Engineer: The target is the ribosomal processing cysteine protease Prp from Spirochaetota, possibly just one domain of it.

Target sequence: MRSSSSSTSPRRTTAGPRAIGSGTRSLRSRISLGPDRVSVRLSFWPDGVIKGAEASGHAGAEPRGANAACAAVTVLLRTAFETVSGYDGVVARGSAPAPGQLSFEVGRYPPGSVERLKGVGDFLAIGLSSVEREYPGLIDLKIES

The starting design is a 63-residue minibinder: MLSPEDRRLAEEVKRRGKPAPIFISGKEKTRYILRDEDRGKIYSAVANPDGEPSSLAILEQFF

Where does it sit?

Analyst: On a target helix carrying Phe81, Glu82, Ser85 and Gly86, a loop containing Tyr87 and Asp88, and a strand through Ala92 and Gly94. The binder's fourth strand pairs with that strand, backbone to backbone. All structures and binding effects here are computed, not measured.

Engineer: I'm worried the replacements I24D/A57T/F62L might wreck binding. Should I be?

Analyst: Yes, binding is predicted to worsen sharply, and no reliable pose emerges. In the starting binder, Ile24 rests on the target's Gly86 and Tyr87, Ala57 on Phe81 and Ala92, and Phe62 on Pro97 through Pro99. A charge at the first spot or a branched side chain at the second could spoil the packing, but the effects can't be separated.

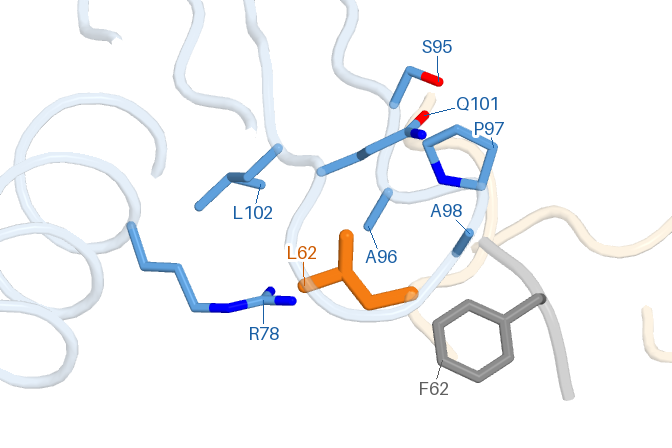
F62L laid onto the earlier pose near target Ala96, Pro97 and Ala98, with the old side chain gray, the new one orange and target residues blue. Each close-up shows one of several predicted models, with close polar atoms joined by dashes; some don't hold up in repeat predictions, and the text doesn't count them.

Engineer: Estimate whether I24L/F62W improves, impairs or maintains binding.

Analyst: It likely improves it. Binder Leu24 keeps the Gly86 and Tyr87 contacts. Trp62 leaves the proline stretch for the target's Arg78, Phe81 and Gly94 through Ala96, where its broad ring may help by bridging helix and strand. Binder Ser25 and Asn48 gain hydrogen bonds to Arg116 and Asp88, though Glu60 loses one to Ala96. This becomes the running best.

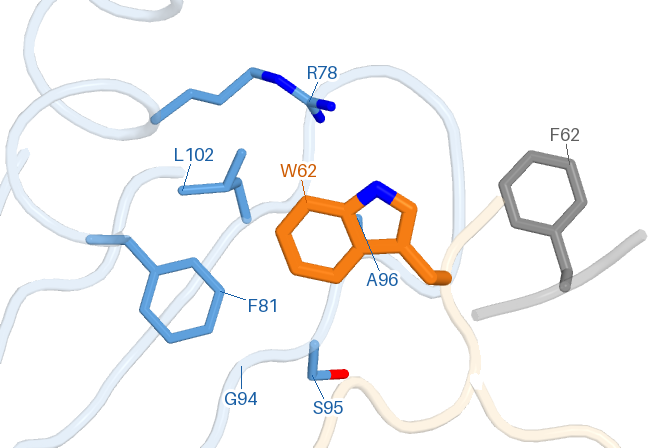
F62W, with the old binder laid onto the new pose, near target Arg78, Phe81 and Gly94.

Engineer: Does L56F/F63W undermine what the running best does well?

Analyst: Yes, heavily, by prediction. Binder Phe56 preserves the backbone bonds to Val90 and Ala92, but Trp63 trades a backbone bond to Ala96 for one to Arg78, and Ala57 slips off the target's Phe81. The larger rings may disturb how the strand sits.

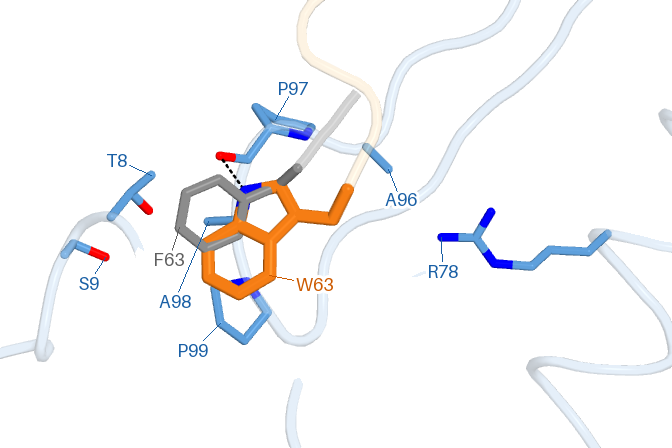
F63W near target Arg78, Ala96, Pro97 and Ala98.

Engineer: Should I worry about R31P/N48K?

Analyst: Yes, predicted binding falls steeply, with no dependable pose. Binder Arg31 forms a salt bridge with the target's Glu82, and Asn48 hydrogen-bonds to Asp88. Proline removes that positive charge and may also break the binder's second strand.

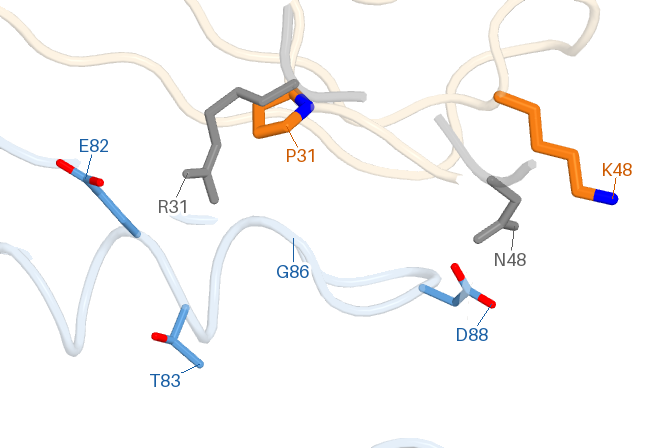
R31P/N48K near target Glu82 and Asp88.

Engineer: What's your estimate for N48P/L56Y?

Analyst: It likely impairs binding. Pro48, in a binder loop, loses the hydrogen bond to Asp88. Tyr56 holds the same backbone bonds as leucine, while nearby Ile58 comes away from the target's Arg93. Either replacement could be responsible.

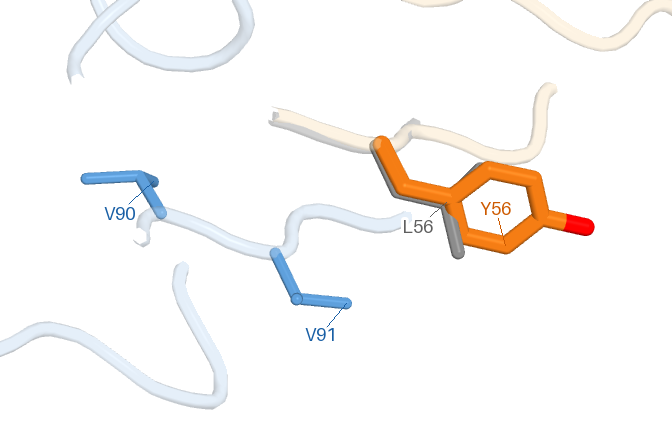
L56Y near target Val90 and Val91.

Engineer: Does S25A/L59M undercut the running best?

Analyst: No, it is predicted to build on it. Binder Ala25 lies against the target's Arg116 where serine made a hydrogen bond, and Met59 touches Phe81 as leucine did. Flexible methionine may fit the ring better, though the contacts don't explain the gain. Both carry forward.

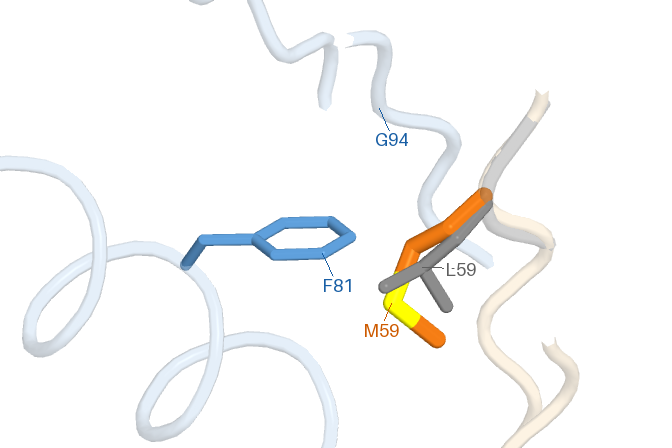
L59M near target Phe81 and Gly94.

Engineer: Could D6N/A57T/E60L ruin binding?

Analyst: Yes, a large loss is predicted, and the pose shifts. Neutral Asn6, in the binder's helix, gives up the salt bridge to Arg108. Thr57 still meets Phe81, but Leu60 only grazes Ala96, without glutamate's bonds to Gly94 and Ser95. Losing both anchors may let the binder slide.

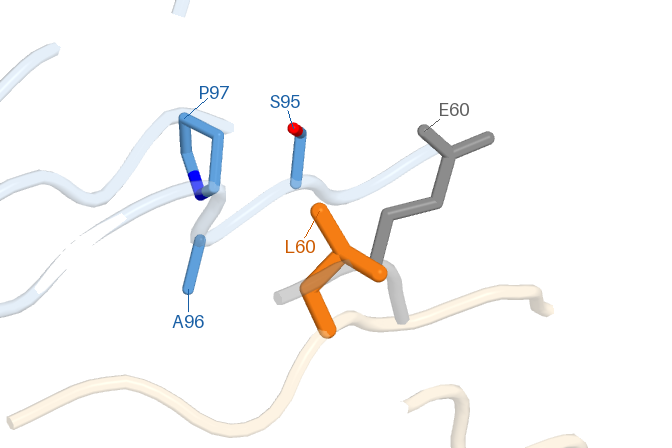
E60L, with the old binder laid onto the new pose, near target Ser95, Ala96 and Pro97.

Engineer: Would R31H/S54A/L56I improve, impair or maintain binding?

Analyst: It likely impairs it severely, leaving no credible pose. Shorter and mostly neutral, binder His31 is a poor substitute in the Glu82 salt bridge. Ala54 lacks serine's hydroxyl for Asp88, and Ile56 branches right beside the paired backbone. Their shares of the loss are unknown.

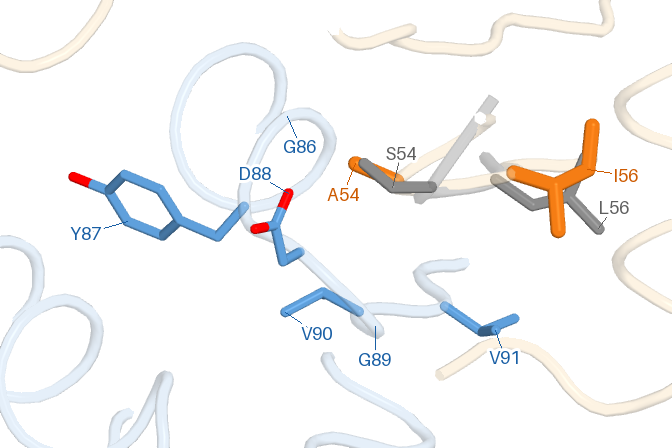
S54A/L56I laid onto the earlier pose near target Asp88, Gly89, Val90 and Val91.

Engineer: Does S55L/W62F weaken what we have?

Analyst: Yes, greatly, in a prediction that places the binder differently. Binder Ser55 hydrogen-bonds to the backbone of Ser85 and nestles against Gly86; leucine instead touches Glu82 and Ser85. Phe62 ends up at the target's Ala71. Leucine may be too bulky to sit so near the helix.

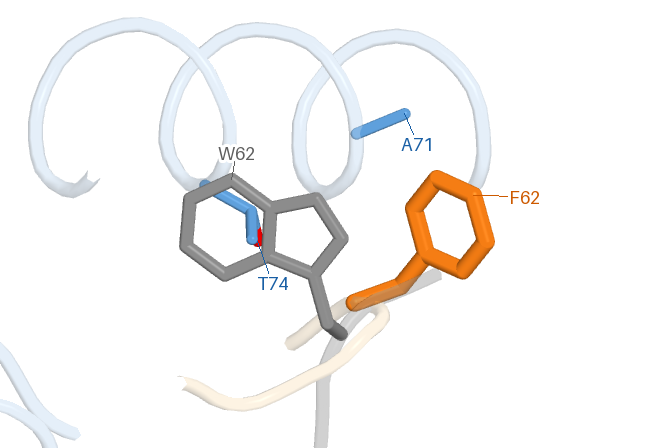
W62F, with the old binder laid onto the new pose, near target Ala71 and Thr74.

Engineer: I'm uneasy about R31I/A57L. Should I be?

Analyst: Yes, modelled binding is far worse, and the pose is unresolved. Binder Ile31 cannot pair with Glu82's charge, and Leu57 probably crowds the target's Phe81, which small alanine already reaches.

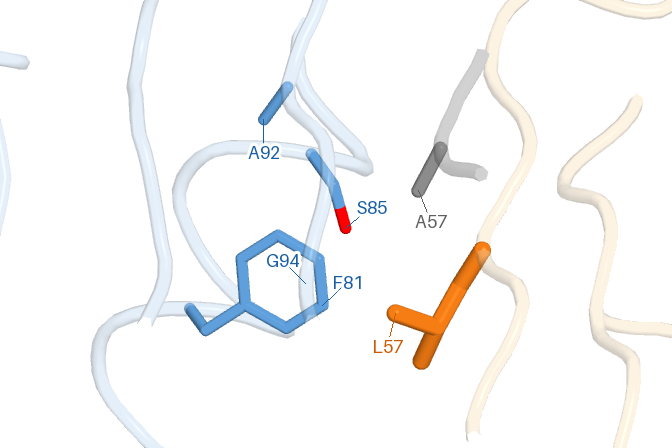
A57L near target Phe81, Ser85 and Ala92.

Engineer: Estimate the effect of L24T/S55Q.

Analyst: It likely impairs binding badly, with no trustworthy pose. Binder Thr24 offers less nonpolar surface to Gly86 and Tyr87. Gln55 can form hydrogen bonds, but may be too long for serine's place beside the target's Ser85.

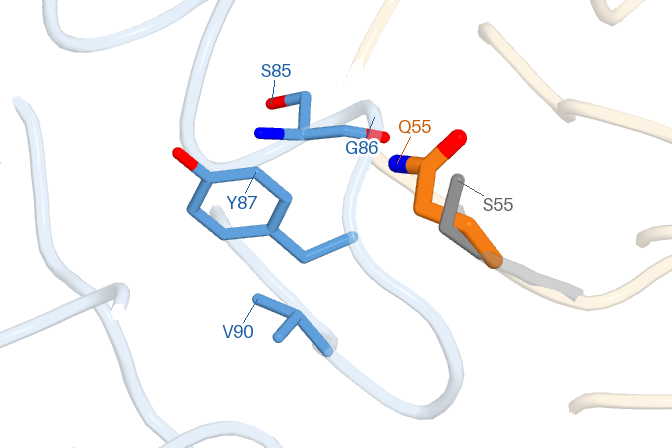
S55Q near target Ser85, Gly86 and Tyr87.

Engineer: Does L24M/S55D set the running best back?

Analyst: Yes, a long way by prediction, again without a settled pose. Binder Met24 stays hydrophobic, so I suspect Asp55 more: a carboxylate cannot donate serine's hydrogen bond to the Ser85 backbone. That remains an inference.

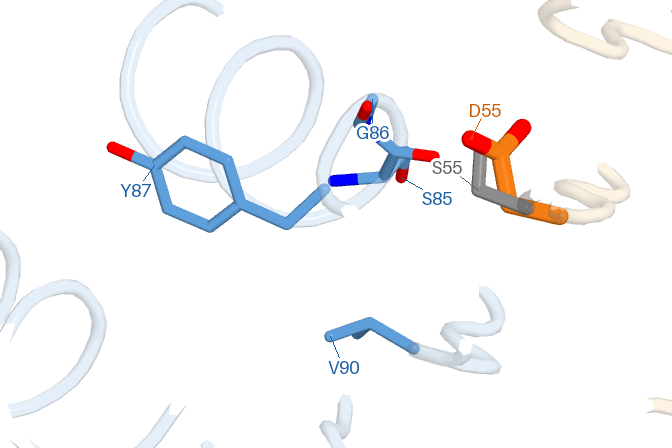
S55D near target Ser85, Gly86 and Val90.

Engineer: Is S54D/A57Q cause for concern?

Analyst: Yes, binding is expected to drop sharply. Binder Asp54 puts a negative charge beside the target's Asp88 where there was a hydrogen bond, which probably repels. Gln57 keeps Phe81 and adds a bond to Ser85, but farther along, binder Gln61 loses its backbone bond to Ala96.

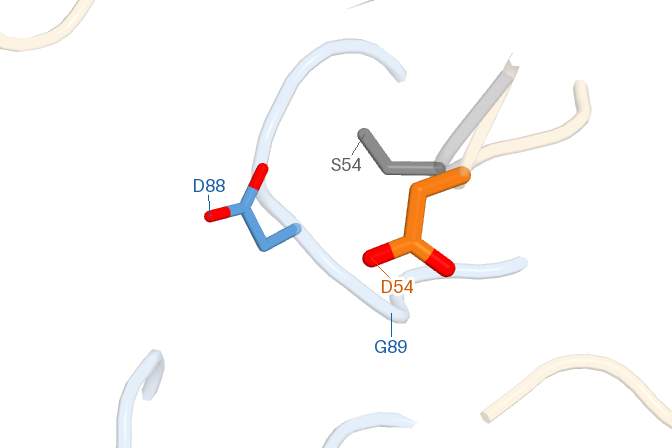
S54D near target Asp88 and Gly89.

Engineer: Better, worse or unchanged with L24H/I58L/Q61F?

Analyst: Likely worse. Binder His24 adds a hydrogen bond to Thr83's backbone, but Leu58 loses isoleucine's contact with Arg93, and Phe61 only brushes Ala96 and Pro97, dropping the backbone bond. The Lys29 salt bridge to the target's Asp88 also goes. These losses seem to outweigh the new bond.

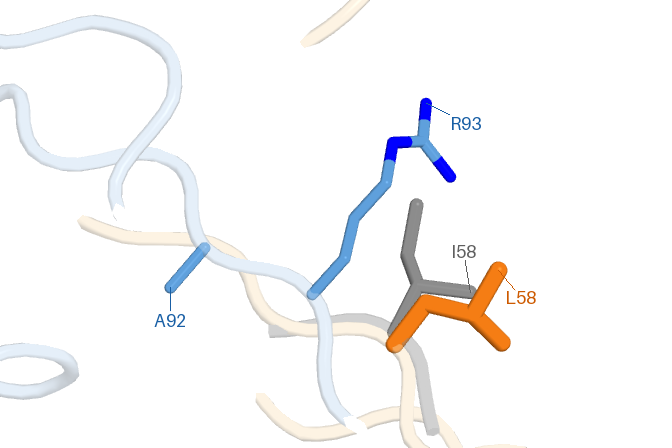
I58L near target Ala92 and Arg93.

Engineer: Does L24V/S54T erode the running best's hold?

Analyst: Yes, the predicted loss is large. Binder Thr54 reproduces serine's contacts with Asp88 and Gly89, while shorter Val24 reaches Tyr87 but not Gly86. Ser55 also leaves Gly86, and Ala25 leaves Arg116, suggesting looser packing around the end of the target's helix.

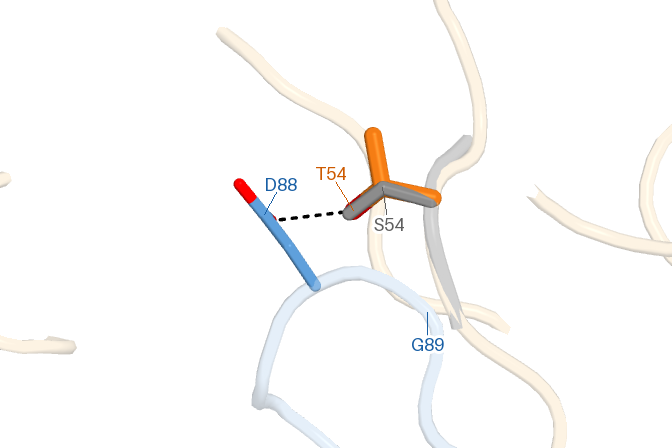
S54T near target Asp88 and Gly89.

Engineer: Might W62F/F63Q wreck binding?

Analyst: No, predicted binding stays about level. Binder Phe62 abandons tryptophan's site by Arg78 and Phe81 for Ala96 and Pro97, and Gln63 makes no lasting contact. Met59 spreads onto Gly94 and Ser95, perhaps compensating. Since phenylalanine is tolerated here, S55L looks the likelier culprit in the earlier S55L/W62F candidate. The running best stays as it is.

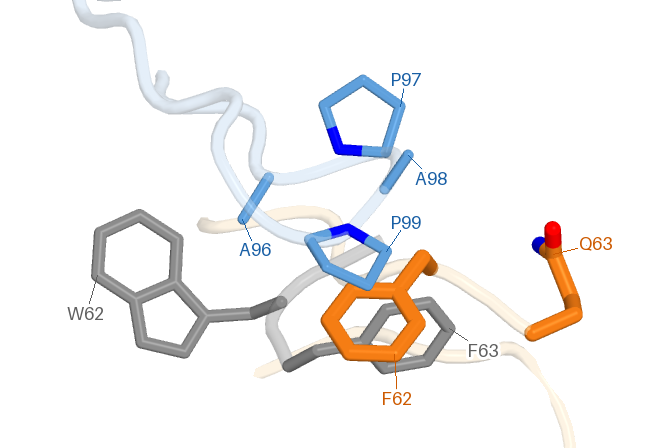
W62F/F63Q, with the old binder laid onto the new pose, near target Ala96 through Pro99.

Engineer: How do you estimate S54V/Q61N/F63Q fares?

Analyst: It likely improves binding. Binder Val54, a good strand former, loses the hydrogen bond to Asp88 but still lies against it and pairs with Gly89. Asn61 keeps glutamine's contacts, and Gln63 trades packing on Ala98 for a hydrogen bond to Pro97's backbone. Asn48's bond to Asp88 disappears too, so neither lost bond appears essential. All three replacements carry forward, with the credit shared.

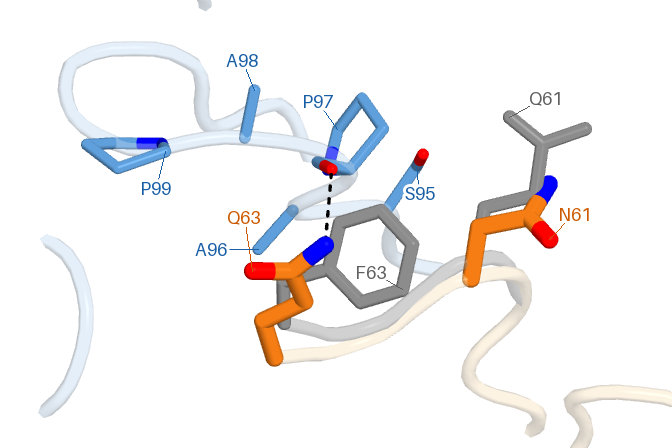
F63Q/Q61N near target Ala96, Pro97 and Ala98.

Engineer: Does L56R/N61S undermine that candidate?

Analyst: Yes, substantially, by prediction. Binder Arg56 brings a positive charge near the target's Arg93, and leucine's Val91 packing and backbone bonds to Val90 and Ala92 vanish. Ser61 touches Pro97 but no longer bonds to Ala96. Repulsion plausibly helps pry the strands apart.

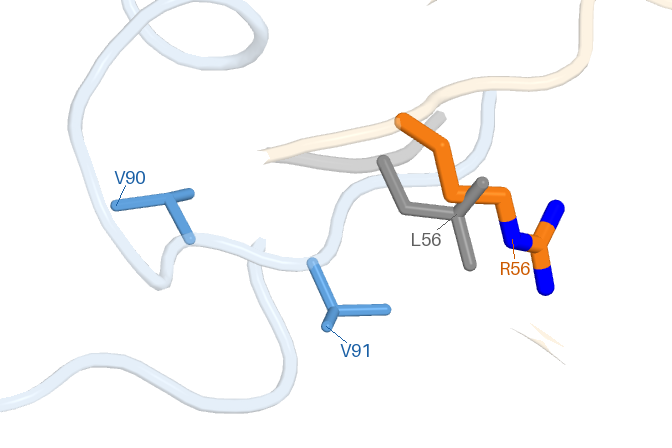
L56R near target Val90 and Val91.

Engineer: Which design is best overall?

Analyst: The one combining I24L/F62W, S25A/L59M and S54V/Q61N/F63Q. It is predicted to bind far better than the start, with a confidently modelled interface.

Final sequence: MLSPEDRRLAEEVKRRGKPAPIFLAGKEKTRYILRDEDRGKIYSAVANPDGEPVSLAIMENWQ

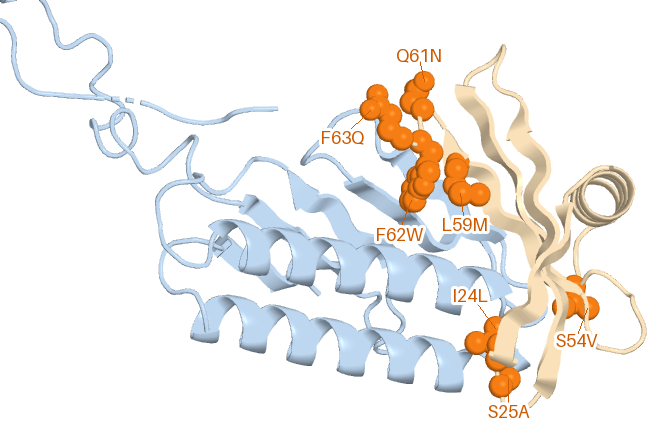
The final complex, with the target pale blue, the binder pale orange and side chains that differ from the start as orange spheres.

Engineer: What does this target want from a binder?

Analyst: The predictions favor continuous backbone pairing from the target's Gly89 to Ala96, supplied by binder Val54, Leu56, Ile58, Glu60 and Asn61. Facing the target's helix, they favor small Ser55 and Ala57, hydrophobic Leu24 by Gly86 and Tyr87, and Met59 against Phe81. Trp62 bridges helix and strand, although phenylalanine can serve, and polar Gln63 suits the Pro97 backbone. Around the edges, binder Asp6, Lys29 and Arg31 complement Arg108, Asp88 and Glu82.

They disfavor larger side chains at binder positions 55 and 57, aromatic rings at 56, shorter or polar residues at 24, and giving up Arg31. They also disfavor like charges, whether aspartate at 54 beside Asp88 or arginine at 56 beside Arg93. Every candidate combines replacements, so each single-position preference is an inference.